The target is a head-tail adaptor protein from Hyphomicrobiales, with the sequence: MRPEFEPGWIAHRIVIEQPTATADGSGGAIAAFAPLATVWAAVEPVRAAATTDSDRLGAAITHRVTIRWRDDVVAGMRIRHRGRRLAIETVADPDERRRFLLIEAKEET

The starting design is an 81-residue minibinder: HITEAQSENLIVFMDDEEEVSIVDKKTGKVLDIKDFTFDMLEVNMEIADILEAAKGDQSLMTKKEYKRFMELMEKLYELMQ

Here is the predicted structure of the unmutated complex.
């Protein structure tokens, strides 16, 4: 049984990945991400009900992830944990005090 | 393989993949991230840093790390109340 992001786990070790600047010369369907950093994260699953705003295509956020503040994490990056991949959709400083980044992410298949 | 480290009131578990859980020794209740304030998260992340440096093994902490770990665990317990 694969571990899920469960309420009983209060800190997870995750890898933030960034898109690479170069496709390999092959031009294939290879997803091209490289590790940026390994960090501690709080991870909370998001209930499905609340997220579609009328002015956006419906990106279904599956997880809310909190890490320490840093200036190099942006939408388009990815979180990897134990074979699960979460696409980073939004990044914000939730209390504007540069303590944390709050990340809304969508689990990829 | 799970390691543990503890204070007077809390036990911290960490597995080989550096997943961390904390249990209240008096009640047996596993702490739940949905109940954490930002202050608790800040403390929790510093606890996790010390555990990572010591590979989850309380005996591998330096004297300074052990003292800080115990302070942080007490602070987390106080914030829970």
């Amino acid at each position: 049984m694969r571990p899920e992001f469960e309420p009983g786990w209060i800190a997870h070790r995750i890898v933030i990945e960034q898109p690479t600047a170069t496709a390999d010369g092959s031009g294939g369907a290879i997803a091209a991400f490289a590790p940026l950093a390994t960090v501690w994260a709080a991870v909370e699953p998001v209930r499905a009900a609340a997220t579609t705003d009328s002015d956006r295509l419906g990106a279904a956020i599956t997880h809310r992830v909190t890490i320490r503040w840093r200036d190099d994490v942006v939408a388009g990056m990815r979180i990897r944990h134990r074979g699960r991949r979460l696409a980073i959709e939004t990044v914000a400083d939730p209390d504007e005090r540069r303590r944390f980044l709050l990340i809304e992410a969508k689990e990829e298949t | 393989h799970i390691t543990e480290a503890q204070s007077e009131n809390l036990i911290v578990f960490m597995d080989d993949e550096e997943e961390v859980s904390i249990v209240d020794k008096k009640t047996g209740k596993v702490l739940d991230i949905k109940d954490f304030t930002f202050d608790m998260l800040e403390v929790n992340m510093e606890i996790a840093d010390i555990l990572e440096a010591a590979k989850g093994d309380q005996s591998l902490m330096t004297k300074k790390e052990y003292k800080r770990f115990m302070e942080l665990m007490e602070k987390l317990y106080e914030l829970m109340q």

The site on the target combines a hydrophobic surface, formed by Trp9, Ile10, Ala11, Trp40 and Phe100, with the positive charges of Arg13, Arg68, Arg82 and Arg99. The binder meets it with a strand (residues 18 to 22), a loop and a helix (contacts from residues 38 to 52). All structures and effects on binding described here are a prediction model's presumably reasonable guesses, not measurements. Each step changes the parent sequence, meaning the best design so far.

The first step is I22V, in the binder's strand, where Ile22 rests against target Ile10. The variant's predicted affinity is similar to the parent's. Valine keeps the contact, so the extra carbon of isoleucine seems unnecessary. A tie leaves the parent sequence in place.

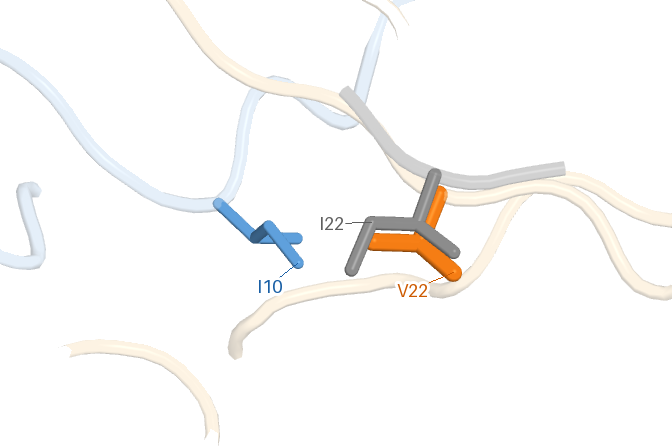
I22V beside target Ile10, with the old side chain in gray, the new one in orange and the target in blue. These views use one predicted model apiece and draw its polar contacts as dashes; the text counts only contacts that most of the models share.

E17K reverses the charge of a binder loop residue that forms a salt bridge with target Arg82. Relative to the parent sequence, the predicted interaction is neither stronger nor weaker. Lysine still lies against Arg82 despite their like charges, which suggests that the bridge contributes little.

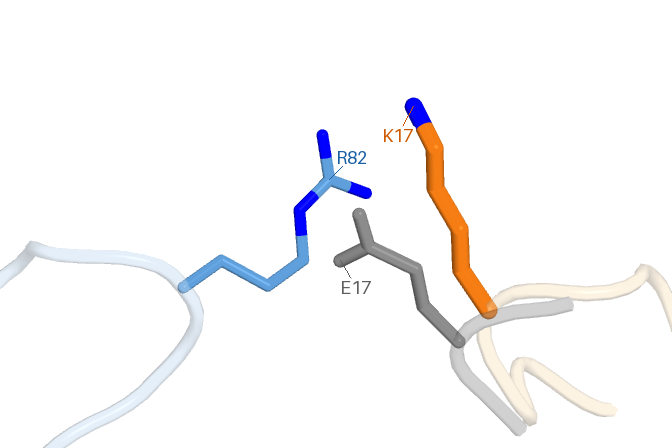
E17K beside target Arg82.

E42R reverses a charge on the binder's helix, where Glu42 pairs with target Arg99. The binder is expected to hold the target just as firmly. The new arginine sits near Arg99 and touches target Phe100, and that packing may offset the lost attraction.

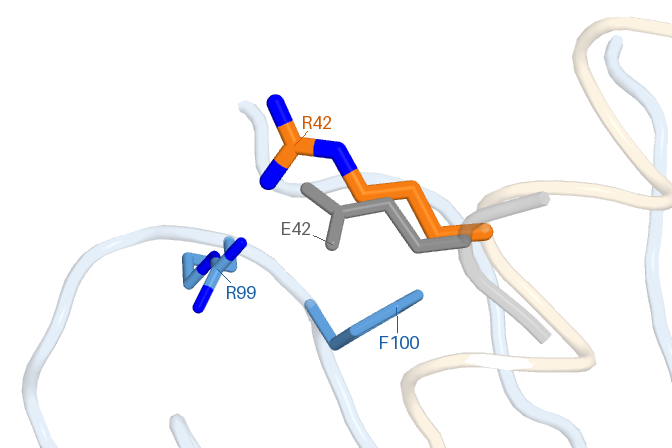
E42R with target Arg99 and Phe100.

Further along the helix, D49S replaces an aspartate that forms a salt bridge with target Arg68. Predicted affinity is lower than the parent's. Serine only grazes target Trp40, and the backbone of binder Met45 loses its hydrogen bond to Arg68. The missing charge pair is the likely cause.

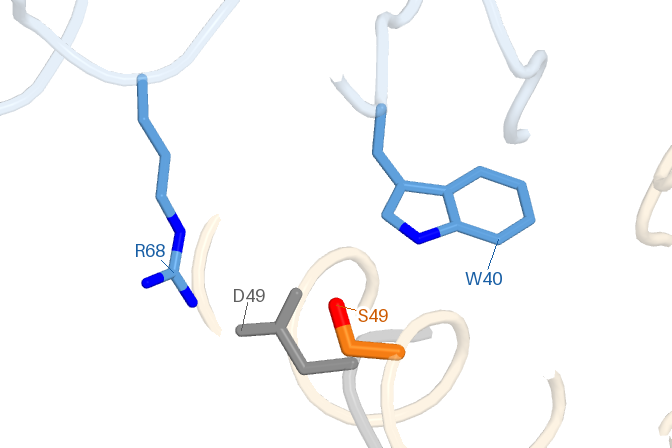
D49S with target Trp40 and Arg68.

The next step combines S21N and L31S. Binder Ser21 lies against target Trp9, while Leu31, in the loop, brushes target Gly8 and Ile10. Together the changes leave the modelled interaction about as strong as before. Asn21 keeps the Trp9 contact and hydrogen-bonds to the Gly8 backbone, but binder Asn44 loses its hydrogen bond to Ile10. Small gains and losses may cancel.

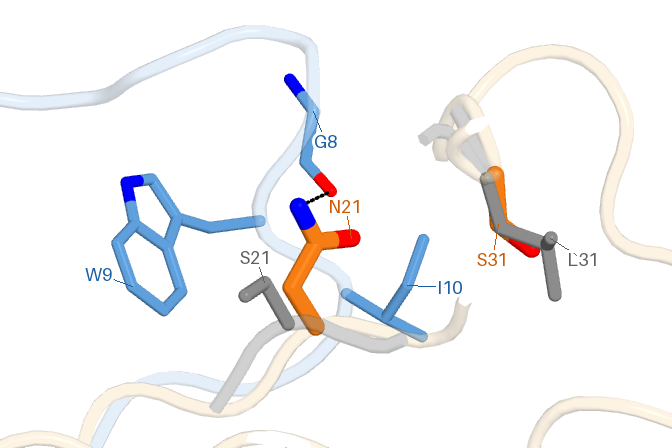
S21N and L31S with target Gly8, Trp9 and Ile10.

L31K puts a charge at the same loop position, where leucine scarcely reaches target Gly8 and Ile10. The binder is predicted to hold on as firmly as its parent. Lysine makes equally slight contact, consistent with a position at the margin of the interface.

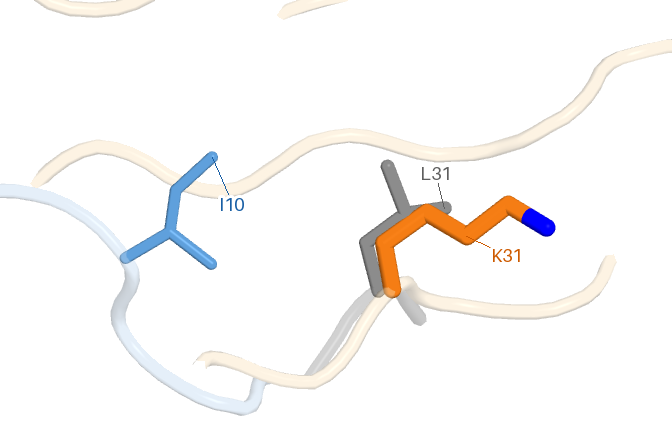
L31K near target Ile10.

E17Q neutralizes the binder glutamate that pairs with target Arg82. The variant has a computed affinity similar to the parent's. Glutamine stays against Arg82 without a salt bridge, again suggesting that this parent does not need the charge.

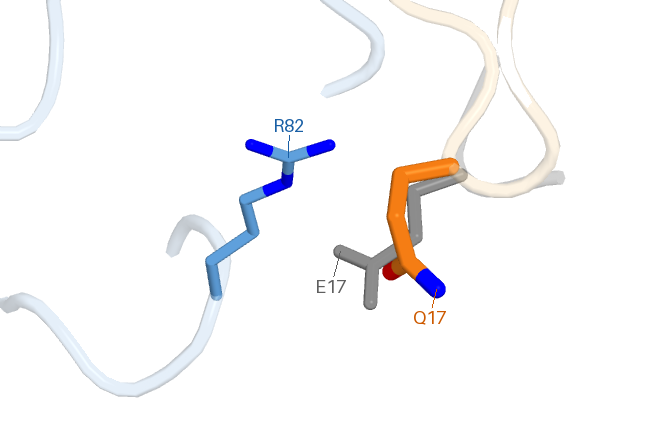
E17Q beside target Arg82.

M45I changes a binder helix residue that reaches target Ile67, Arg68 and Phe100. Relative to the parent sequence, it makes the predicted interaction weaker. Isoleucine touches only Arg68. Being shorter and branched near the backbone, it probably cannot fill the space that methionine occupies.

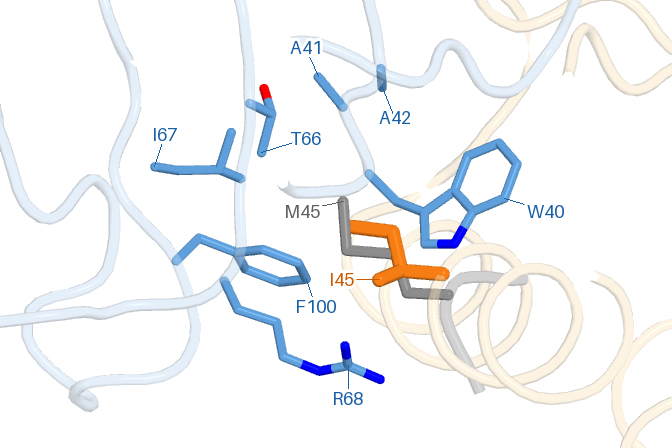
M45I among target residues including Trp40, Ile67, Arg68 and Phe100.

N44P replaces the neighboring asparagine, which touches target Ile10 and hydrogen-bonds to its backbone. The binder is expected to hold the target less firmly. Proline still meets Ile10, but binder Glu42 loses its bridge to target Arg99, and binder Met45 parts from target Ile67. Since the Asn44 hydrogen bond disappears harmlessly in earlier variants, distortion of the helix by proline is the likelier explanation.

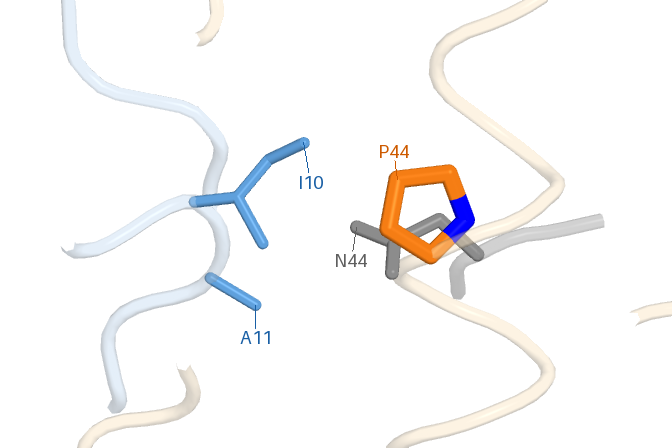
N44P with target Ile10 and Ala11.

I22V and D49L together alter the strand's contact with target Ile10 and the helix's salt bridge with target Arg68. This variant's predicted affinity is lower. Val22 keeps its contact, while Leu49 lies against target Trp40 and cannot pair with Arg68. Because I22V alone is neutral, the loss probably comes from D49L.

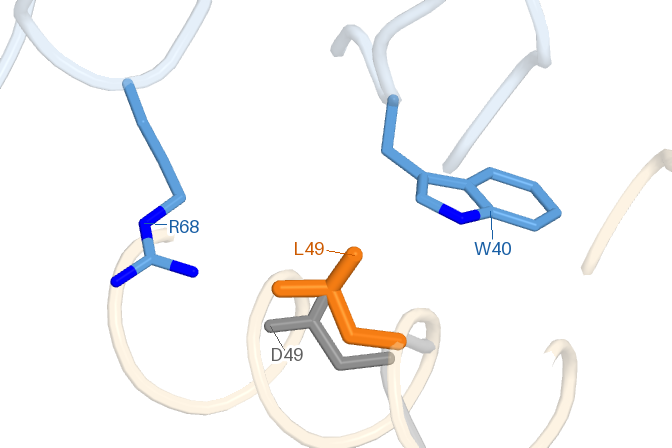
D49L with target Trp40 and Arg68.

D49W places a large aromatic ring where the aspartate pairs with target Arg68. The modelled interaction becomes weaker. The new tryptophan rests on target Trp40, and the salt bridge is gone. Small polar, aliphatic and aromatic replacements all fall short, which points to a need for the negative charge.

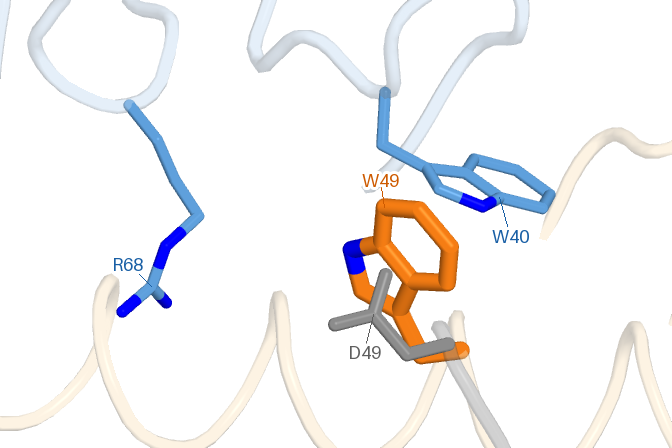
D49W with target Trp40 and Arg68.

A48R lengthens a binder helix residue whose methyl group sits against target Trp40. With this change, the binder is predicted to hold the target far less firmly. No reliable bound arrangement emerges, so the new contacts are unknown. Presumably a long, charged side chain has no room where the helix approaches the ring so closely.

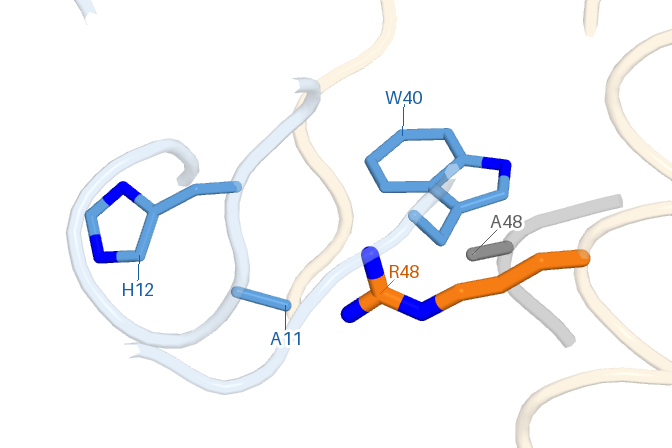
A48R with target Ala11, His12 and Trp40.

M45F puts an aromatic ring in place of the methionine that contacts target Ile67, Arg68 and Phe100. The variant has a higher predicted affinity and becomes the parent sequence. Phe45 keeps those neighbors and also reaches target Trp40 and Ala41. Taken with M45I, this suggests a hollow that rewards a large hydrophobic side chain with enough reach.

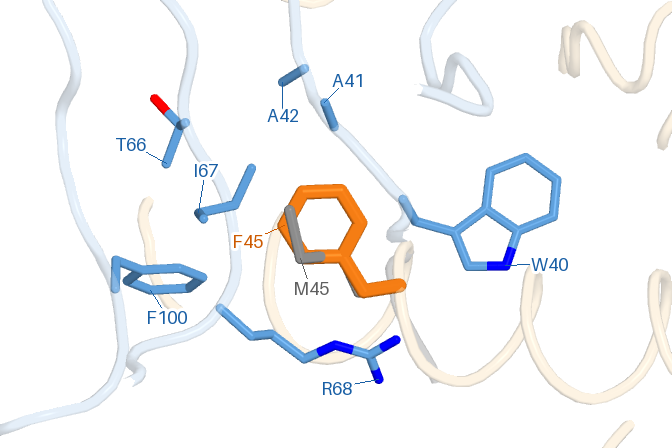
M45F among target residues including Trp40, Ala41, Ile67, Arg68 and Phe100.

V20W and S21Q change adjacent strand residues. Binder Val20 makes backbone hydrogen bonds with target Ile10 and Ala11 and touches Ala11 and Trp40, while Ser21 meets target Trp9. Relative to the new parent, the pair weakens the predicted interaction. Trp20 gains side-chain contact with Ile10 and Gln21 reaches target Phe5, but the backbone bond to Ala11 is lost. The bulky tryptophan may disturb the strand pairing, though neither change is tested alone.

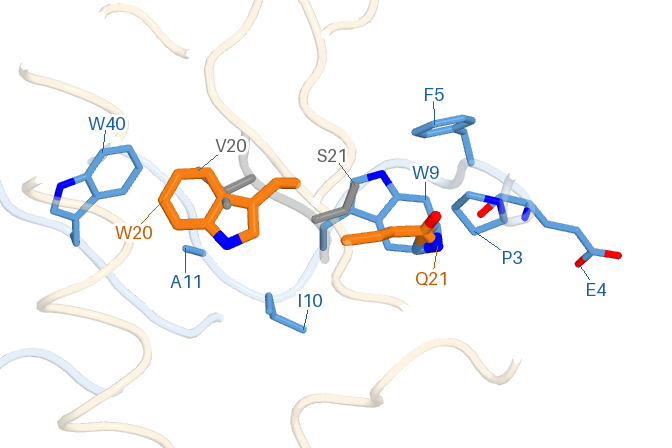
V20W and S21Q with target residues including Phe5, Trp9, Ile10, Ala11 and Trp40.

E19R and E52Q replace two binder glutamates. Glu19, in the strand, touches target Trp9 and hydrogen-bonds to target His12 and His81. Glu52, in the helix, pairs with target Arg13 and hydrogen-bonds to target Trp40. With both changes, the binder is expected to hold the target more firmly, and both are carried forward. Arg19 lies along Trp9 and His12, and Gln52 against Arg13 and Trp40. New hydrogen bonds join binder Ser21, Phe45 and Asp49 to target Gly8, Arg68 and Trp40, respectively. A better overall fit may outweigh the lost salt bridges to Arg13 and the closeness of Arg19 to target Arg82, but the credit cannot be divided between the changes.

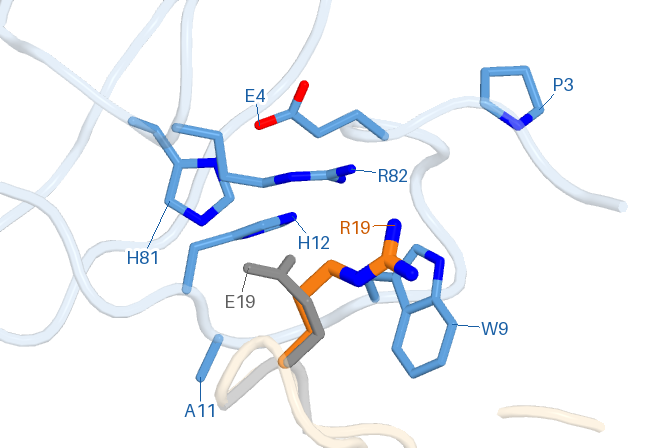
E19R with target residues including Trp9, His12, His81 and Arg82.

L31Y and D39W introduce two aromatic rings. Binder Leu31 skims target Pro7, Gly8 and Ile10, and Asp39, in the helix, forms a salt bridge with target Arg99. The variant's computed affinity is lower than the parent's. Tyr31 remains peripheral, and Trp39 finds no stable contact. Position 31 tolerates other changes, so the lost bridge is a plausible cause, although it is not isolated.

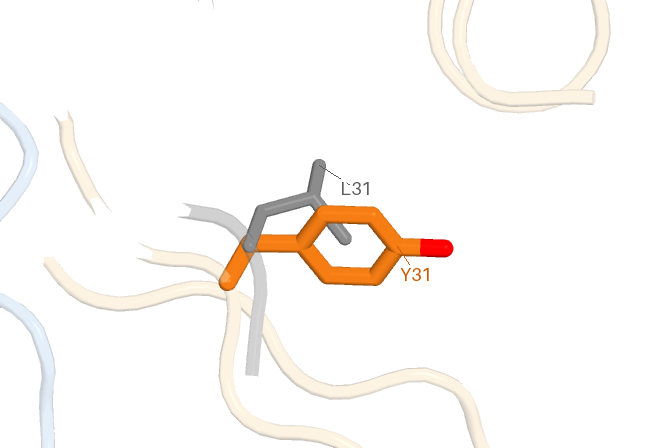
L31Y, with no target residue close enough to be drawn.

E17K is now paired with F36W. Both are binder loop positions, Glu17 bridging to target Arg82 and Phe36 resting on target Ile10. The changes make the predicted interaction weaker. Lys17 touches Arg82 and makes a backbone hydrogen bond to target His81, while Trp36 stays on Ile10 and binder Ile33 loses contact with it. The larger ring may crowd the loop. However, E17K is neutral only as tested in a parent without Arg19, so it could share responsibility.

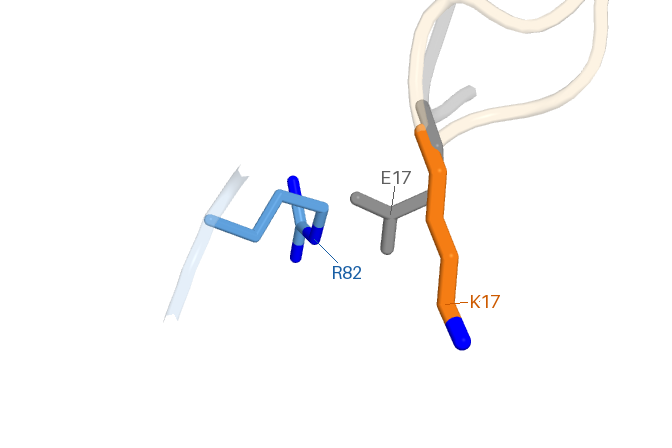
E17K beside target Arg82.

N44L removes the amide that hydrogen-bonds to the backbone of target Ile10. With it, the binder is predicted to hold the target more firmly, and the variant becomes the parent sequence. Leucine lies against Ile10 without the hydrogen bond, so the contacts alone do not explain the gain. It probably suits this hydrophobic neighbor while, unlike proline, supporting the helix.

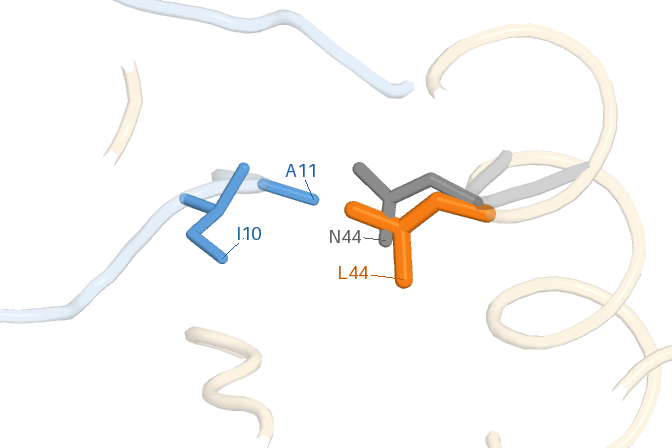
N44L with target Ile10 and Ala11.

L41F enlarges a binder helix residue nestled against target Ala42, Thr66 and Phe100. The variant's predicted affinity is lower. Phenylalanine keeps Ala42 and Phe100 but loses Thr66, and binder Glu18 loses a backbone hydrogen bond with target Arg13. The rigid ring may fit poorly and shift the binder.

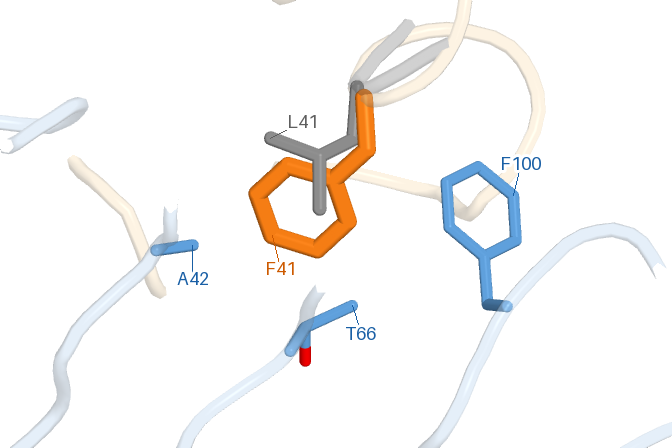
L41F with target Ala42, Thr66 and Phe100.

The best design of the series carries E19R, N44L, M45F and E52Q. Its interface is modelled with confidence, and its predicted binding is far better than that of the starting design. Its sequence is: HITEAQSENLIVFMDDEERVSIVDKKTGKVLDIKDFTFDMLEVLFEIADILQAAKGDQSLMTKKEYKRFMELMEKLYELMQ

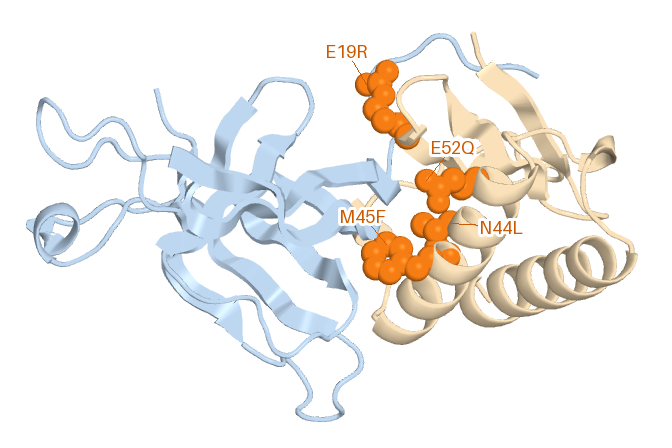
The final complex, with the target in pale blue, the binder in pale orange and the side chains that differ from the start as orange spheres.

Against this target, the predictions favor a binder helix whose hydrophobic face is matched to the surface in size: phenylalanine at 45 to reach from target Trp40 to Phe100, leucine at 44 against target Ile10, leucine at 41, and a small alanine at 48 against Trp40. They also favor a strand that keeps its backbone pairing with target Ile10 and Ala11, as it does with valine at 20. Among the binder's charges, Asp49 opposite target Arg68 has the strongest support, and Asp39 opposite target Arg99 probably matters too. Binder Arg19 and Gln52 are favored as a pair, while positions 17, 22, 31 and 42 tolerate the single changes tried.

The predictions disfavor arginine at 48 most of all, as well as proline at 44, isoleucine at 45, phenylalanine at 41 and loss of the charge at 49. Tryptophan at 20, 36 or 39 is also suspect, although each appears only alongside another change.